Q: The target is a fluoroacetyl-CoA-specific thioesterase-like domain-containing protein from Actinomycetota.

Target sequence: MGLTEGIERTDEFRVEGDLLTDVDGTLPLPVLSTPGMIGMMEWAATSLVRDELPPGHATVGFEVCIKHVGGALEGALCTVTAHLREVIEERKLRFDVEVKEGERTIGVGTHERRVIPVTG

Starting minibinder: QVYEASARRDPETGEIEVRIRALGDEYIFEFDRFTLKVLRFLEKAIASGESYVSPLFSEEELELL

The predicted pose of the binder on its target:
């Protein structure tokens, strides 16, 4: 379908492995780290548009603006949503991104990616 | 200096606000790889009670995180 404004996806993930932090032992229990949450948001945005890009192109990150507003414990089942809000010159891709646990918001914000050629 | 980055913890709510932005197209190739390193660095600073605003990261500094 190409890079159509308004497309979105929602994917489940479990809070485990490299997504966890206890901030070098500062926290009593492991939780979804801010880096892990934003990594899932970037993954969702990248995945949303991957098959819509021109041949020989990929995206790279340009900006994240994110609030981490809730905690998720080890083993929580979360969803990540990426929504393609704006496409500028078929090059600048701006997303709304969100992570939730059920109805509870864990994180929310915006992300920008740039389309680049990657054929060598 | 390839990235502008800030992180802040609201002392009343505990919410964390993060912004990372590339300074130009020529600096964006490794953004996804280094985003996690920058965020883990910022998270440690925030957990210690600090607000961390506005260091520009050089490419060399990003490799050290």
């Amino acid at each position: 379908m190409g890079l159509t404004e308004g497309i979105e996806r929602t994917d489940e993930f479990r809070v485990e492995g490299d997504l966890l932090t206890d901030v070098d032992g500062t926290l009593p229990l492991p939780v979804l780290s801010t880096p892990g949450m934003i990594g899932m948001m970037e993954w969702a945005a990248t995945s949303l548009v991957r098959d819509e890009l021109p041949p020989g192109h990929a995206t790279v990150g340009f900006e994240v603006c994110i609030k981490h507003v809730g905690g998720a414990l080890e083993g929580a089942l979360c969803t990540v949503t990426a929504h393609l809000r704006e496409v500028i010159e078929e090059r600048k891709l701006r997303f709304d991104v969100e992570v939730k646990e059920g109805e509870r918001t864990i994180g929310v914000g915006t992300h920008e990616r740039r389309v680049i050629p990657v054929t060598g | 200096q390839v990235y502008e980055a800030s992180a802040r913890r609201d002392p009343e709510t505990g919410e964390i606000e993060v912004r990372i932005r590339a300074l130009g197209d020529e600096y964006i190739f490794e953004f996804d790889r280094f985003t996690l390193k920058v965020l883990r660095f910022l998270e440690k600073a925030i957990a210690s009670g600090e607000s961390y605003v506005s260091p520009l990261f050089s490419e060399e500094e990003l490799e050290l995180l």

A: All structures and binding outcomes here are computed rather than measured.

Q: What do the binder mutations D32N and E43L do?

A: Predicted affinity is lower. Binder Asp32 starts out salt-bridged to target Arg113, which neutral asparagine cannot be. The mutant has no reliable pose, so its contacts are unknown.

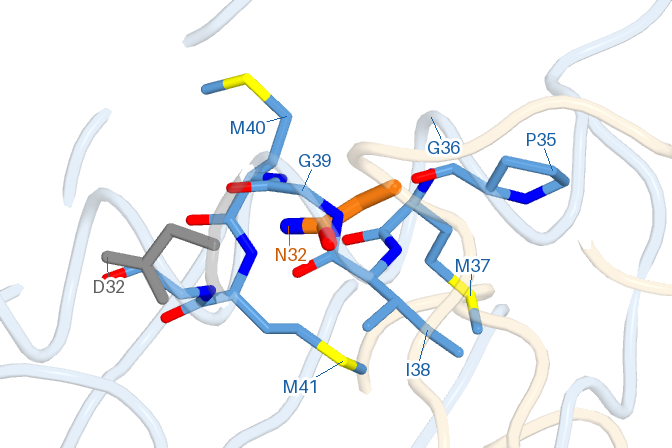
D32N overlaid on the baseline pose near target Ile38 and Glu42, with the old side chain gray, the new orange and the target blue. Here and below, any dashes link polar atoms that lie close in one sampled model; a bond that most other predictions lack is treated as absent in the text.

Q: What about A22I, I28V and D32T?

A: Computed binding goes down. Binder Ala22 and Ile28 both rest against target Phe62, so resizing them may spoil that fit, while Asp32 again loses its charge. The mutant's placement is uncertain.

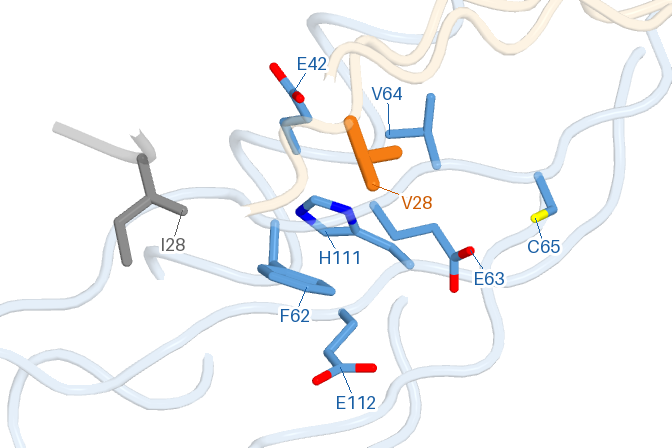
I28V overlaid on the baseline pose, with target Phe62 and Glu63.

Q: And F31M, T35K and E43Y?

A: They bring a predicted loss. Binder Phe31 lies across the target strand from Gly61 to Val64, and methionine may cover it less well than a flat ring. No trustworthy pose supports that inference.

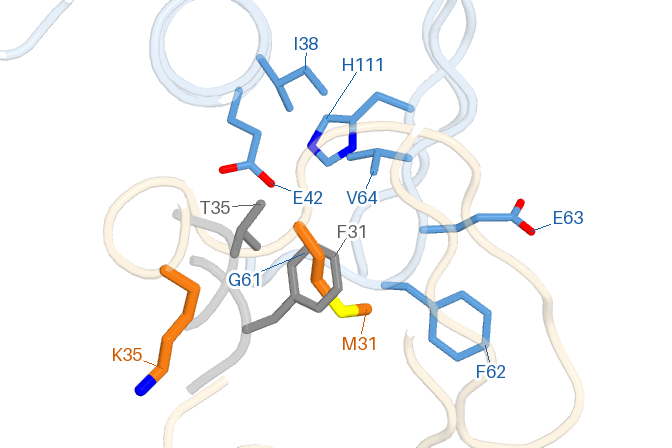
F31M and T35K overlaid on the baseline pose, with target Glu42, Phe62 and Val64.

Q: How do R21G, F31I and D32S fare?

A: Predicted binding is reduced. The binder gives up its Phe31 ring and the charges that pair with target Glu63 and Arg113. Any of these could matter, and the new arrangement is unresolved.

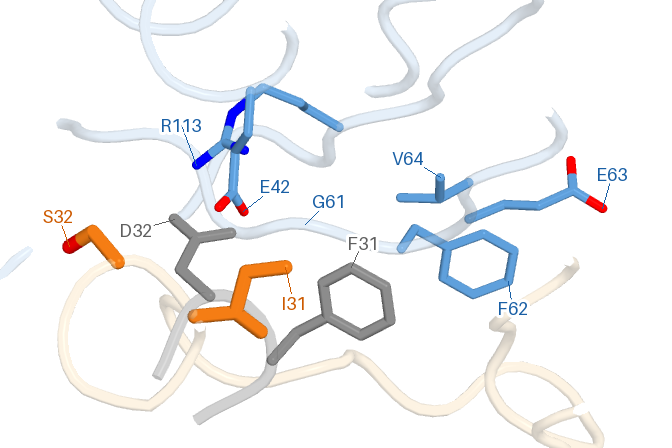
F31I and D32S, with target Gly61, Phe62 and Arg113.

Q: What happens with V18K, E43H and K44N?

A: The combination is predicted to be deleterious. Binder Val18 sits against target Ile38, a hydrophobic neighbour that probably suits lysine poorly, though the mutant cannot be placed with confidence.

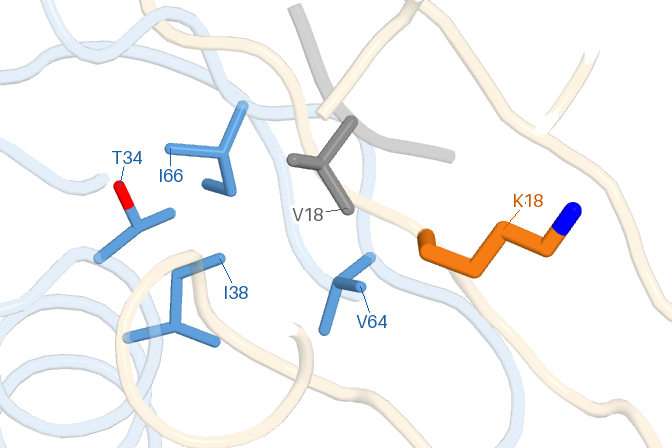
V18K overlaid on the baseline pose, with target Ile38 and Ile66.

Q: And E15P with R21M?

A: Computed binding goes down, with no dependable pose. Proline may distort the binder strand beside target Val69, and methionine cannot reproduce the salt bridge from binder Arg21 to target Glu63.

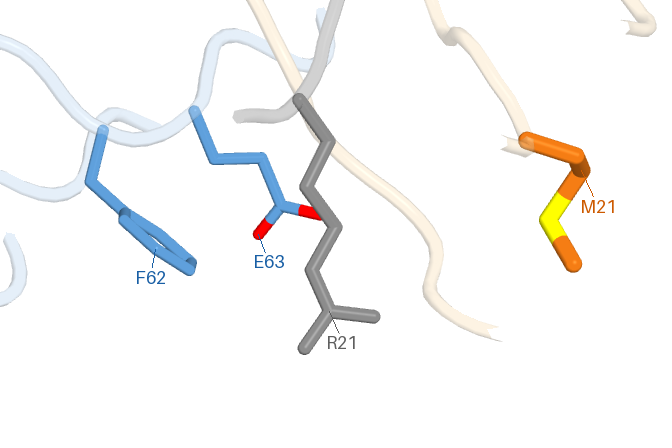
R21M overlaid on the baseline pose, with target Phe62 and Glu63.

Q: What about I16K and A22Y?

A: Predicted affinity is lower. Binder Ile16 and Ala22 make backbone hydrogen bonds to target His68 and Phe62, respectively. A bulky tyrosine might crowd this strand pairing, but the mutant's geometry is uncertain.

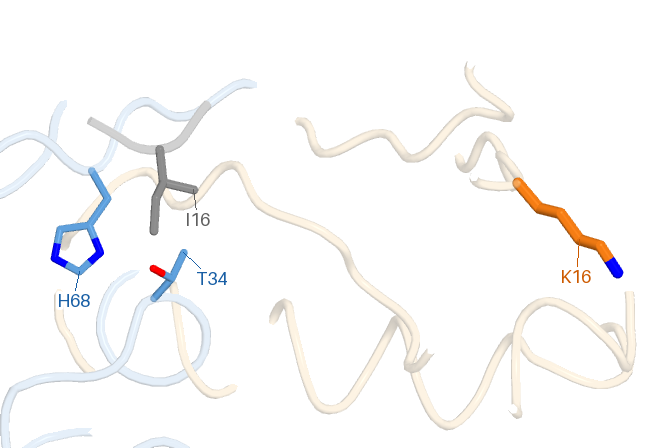
I16K overlaid on the baseline pose, with target Thr34 and His68.

Q: And I16H with K44N?

A: This is a predicted loss, so the starting design remains the baseline. Binder Ile16 bonds through its backbone and Lys44 only grazes target Asp24. Without a reliable pose, these contacts explain little.

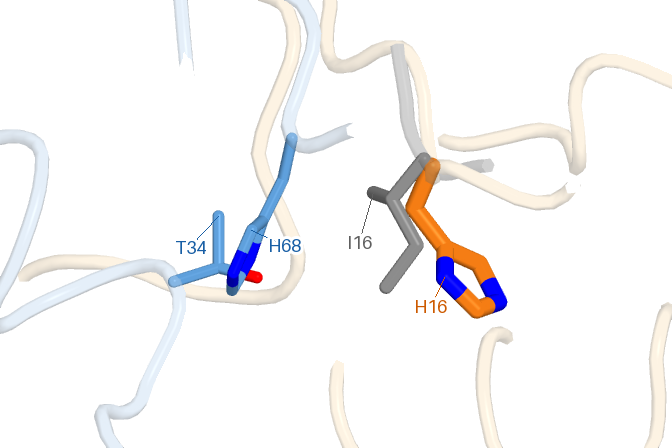
I16H overlaid on the baseline pose, with target Thr34 and His68.

Q: How do I20V, T35L and K44R fare?

A: They give a large predicted gain and all enter the baseline. Binder Thr35 hardly reaches target Glu42, whereas Leu35 nestles against target Val64. Binder Val20 keeps isoleucine's backbone bond and packing with Val64, and Arg44 forms a salt bridge with target Asp24. Added hydrophobic contact and charge pairing may both help, but no mutation is isolated.

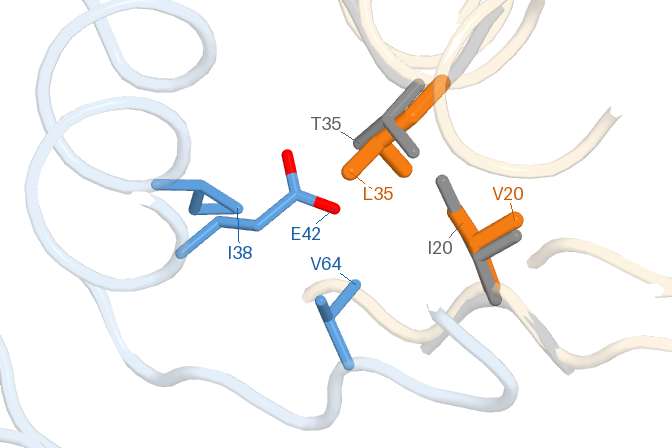
I20V and T35L, with target Ile38, Glu42 and Val64.

Q: What do F29Y and L36M do?

A: Predicted binding is improved, and both carry forward. Binder Tyr29 and Met36 meet target Ile116 and Pro35, respectively, like their predecessors. Elsewhere, binder Val18 leaves target Ile38, Ile28 leaves target Phe62, and Asp32 loses its hydrogen bond to target Gly61. The contacts do not explain the gain.

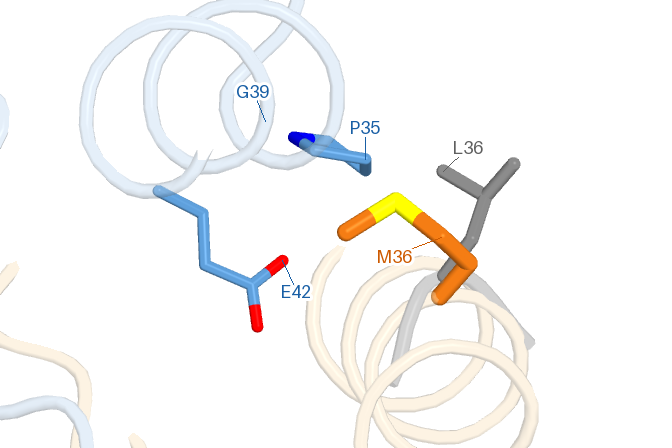
L36M, with target Pro35, Gly39 and Glu42.

Q: What about I16V and E17D?

A: The pair is predicted to be roughly neutral, so the baseline stays. Binder Val16 keeps the backbone bond to target His68, which needs no particular side chain. Binder Asp17 touches target Lys67, as Glu17 does, and adds a salt bridge without evident net benefit.

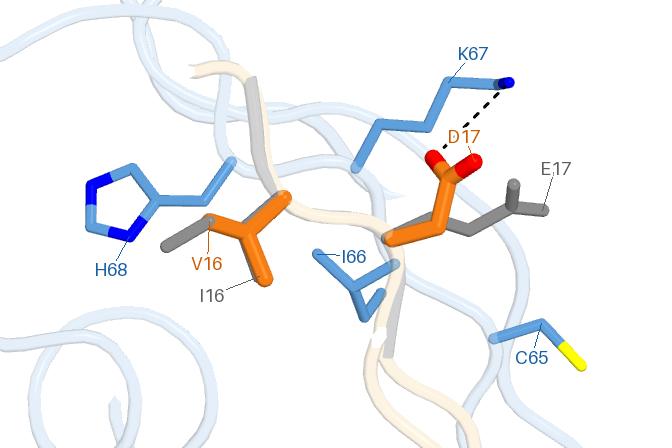
I16V and E17D, with target Lys67 and His68.

Q: And I28F with E43L?

A: Computed binding goes down sharply. In the binder loop, Phe28 trades isoleucine's contacts with target Val60 and Arg114 for Phe62, and binder Asp25 loses its salt bridges to target Arg91 and Arg114. The ring may displace the loop. However, binder position 43 also shifts from target Val23 and Pro35 to Thr34, so either mutation could be responsible.

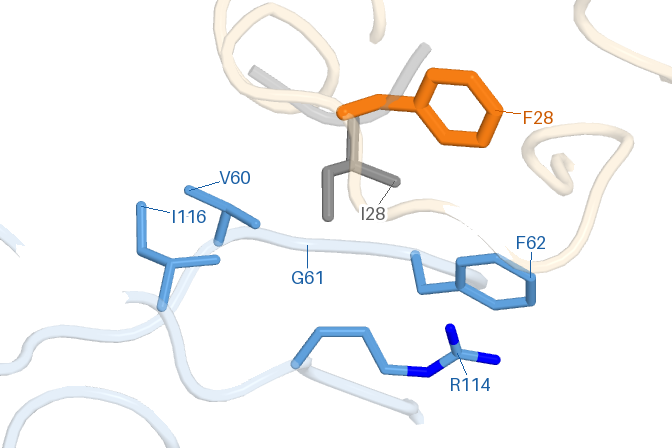
I28F, with target Val60, Phe62 and Arg114.

Q: What happens with E17D, I28L and E43M?

A: Predicted affinity is lower. Binder Leu28 keeps target Val60 and Arg114 and adds Phe62, while Asp17 pairs with target Lys67. Binder Met43 keeps target Pro35 but exchanges Val23 for Thr34. Losing Glu43 may be the cost, though the contacts give no clear answer.

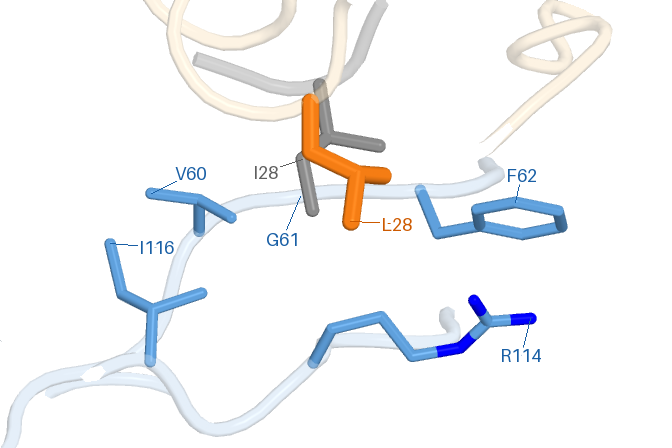
I28L, with target Val60, Phe62 and Arg114.

Q: How do E15M and F31L fare?

A: The predicted loss is large. Binder Leu31 still touches target Gly61 and Phe62 but no longer reaches Glu63, while binder Met15 keeps target Val69 and adds Lys67. The missing ring is a plausible cause, although losing Glu15 could also matter.

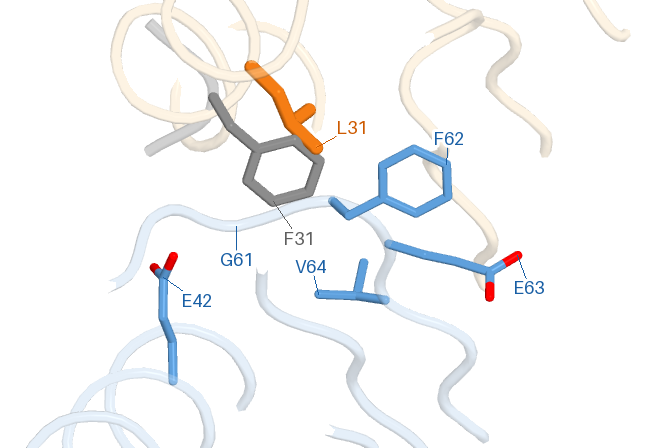
F31L, with target Gly61, Phe62 and Glu63.

Q: What about I16L, R21D and D25L?

A: They are predicted to be strongly deleterious. Binder Leu16 keeps its backbone bond, but Asp21 puts a negative charge beside target Glu63, where arginine forms a salt bridge. Binder Leu25 cannot pair with target Arg91 and Arg114. Poorer charge matching is the likely explanation.

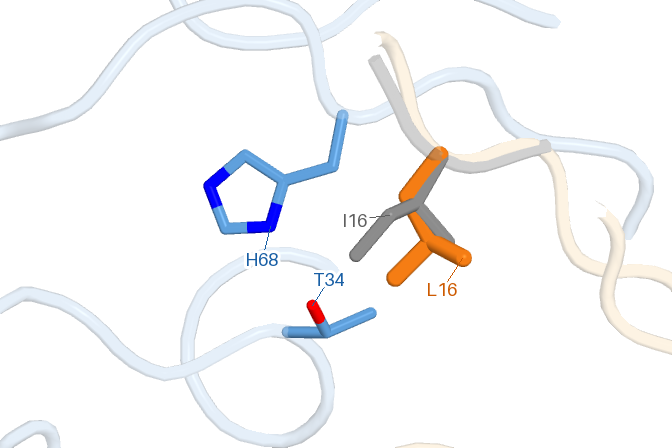
I16L, with target Thr34 and His68.

Q: And E15V, V20I and L35R?

A: Predicted binding is greatly reduced. Binder Val15 still meets target Val69. Binder Arg35 gains a salt bridge to target Glu42 but abandons Val64, and binder Ile20 retains only its backbone bond there. This suggests that covering Val64 is worth more than the new charge pair.

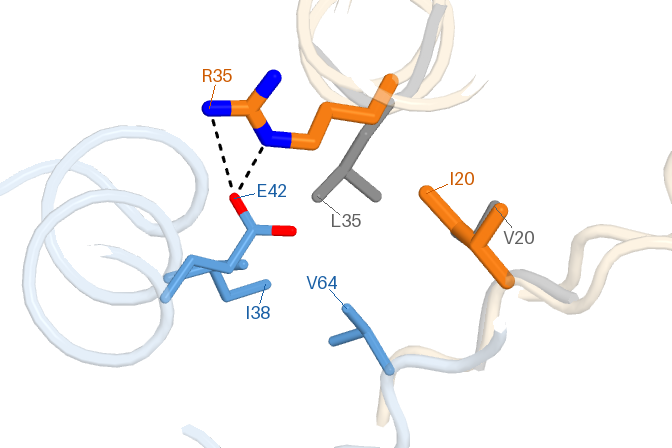
V20I and L35R, with target Ile38, Glu42 and Val64.

Q: Which design is best overall?

A: The baseline carrying I20V, F29Y, T35L, L36M and K44R, whose predicted affinity is far higher than the starting design's.

Final sequence: QVYEASARRDPETGEIEVRVRALGDEYIYEFDRFLMKVLRFLERAIASGESYVSPLFSEEELELL

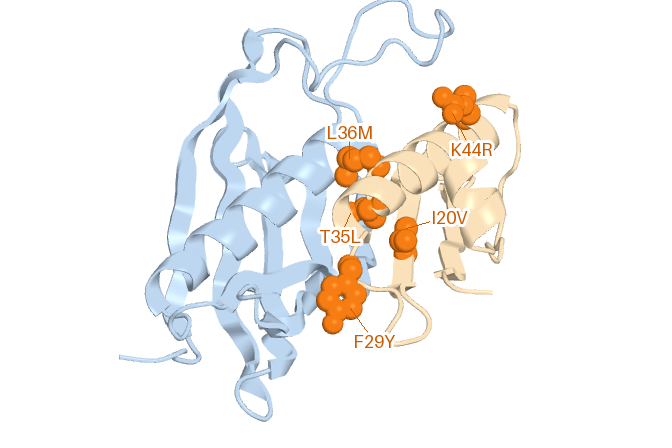
The final complex, with the target pale blue, the binder pale orange and the mutated side chains as orange spheres.

Q: What does this target want from a binder?

A: The predictions favor a binder strand whose positions 16, 18, 20 and 22 pair backbone to backbone with the target from His68 to Phe62. Around it they favor well-fitted hydrophobic side chains: Val20 and Leu35 against target Val64, aromatic Phe31 over target Gly61 to Glu63, Ile28 and Tyr29 by target Val60 and Ile116, and Met36 and Leu39 on target Pro35.

They also favor complementary charges, with binder Arg19 and Arg21 facing target Glu63, and binder Asp25 facing target Arg91 and Arg114.

On the binder, they argue against an acid at 21, a ring at 28, a positive charge at 18 or 35, and replacing Phe31, Asp32 or Glu43. Every mutant combines mutations, so these preferences for individual positions remain inferences.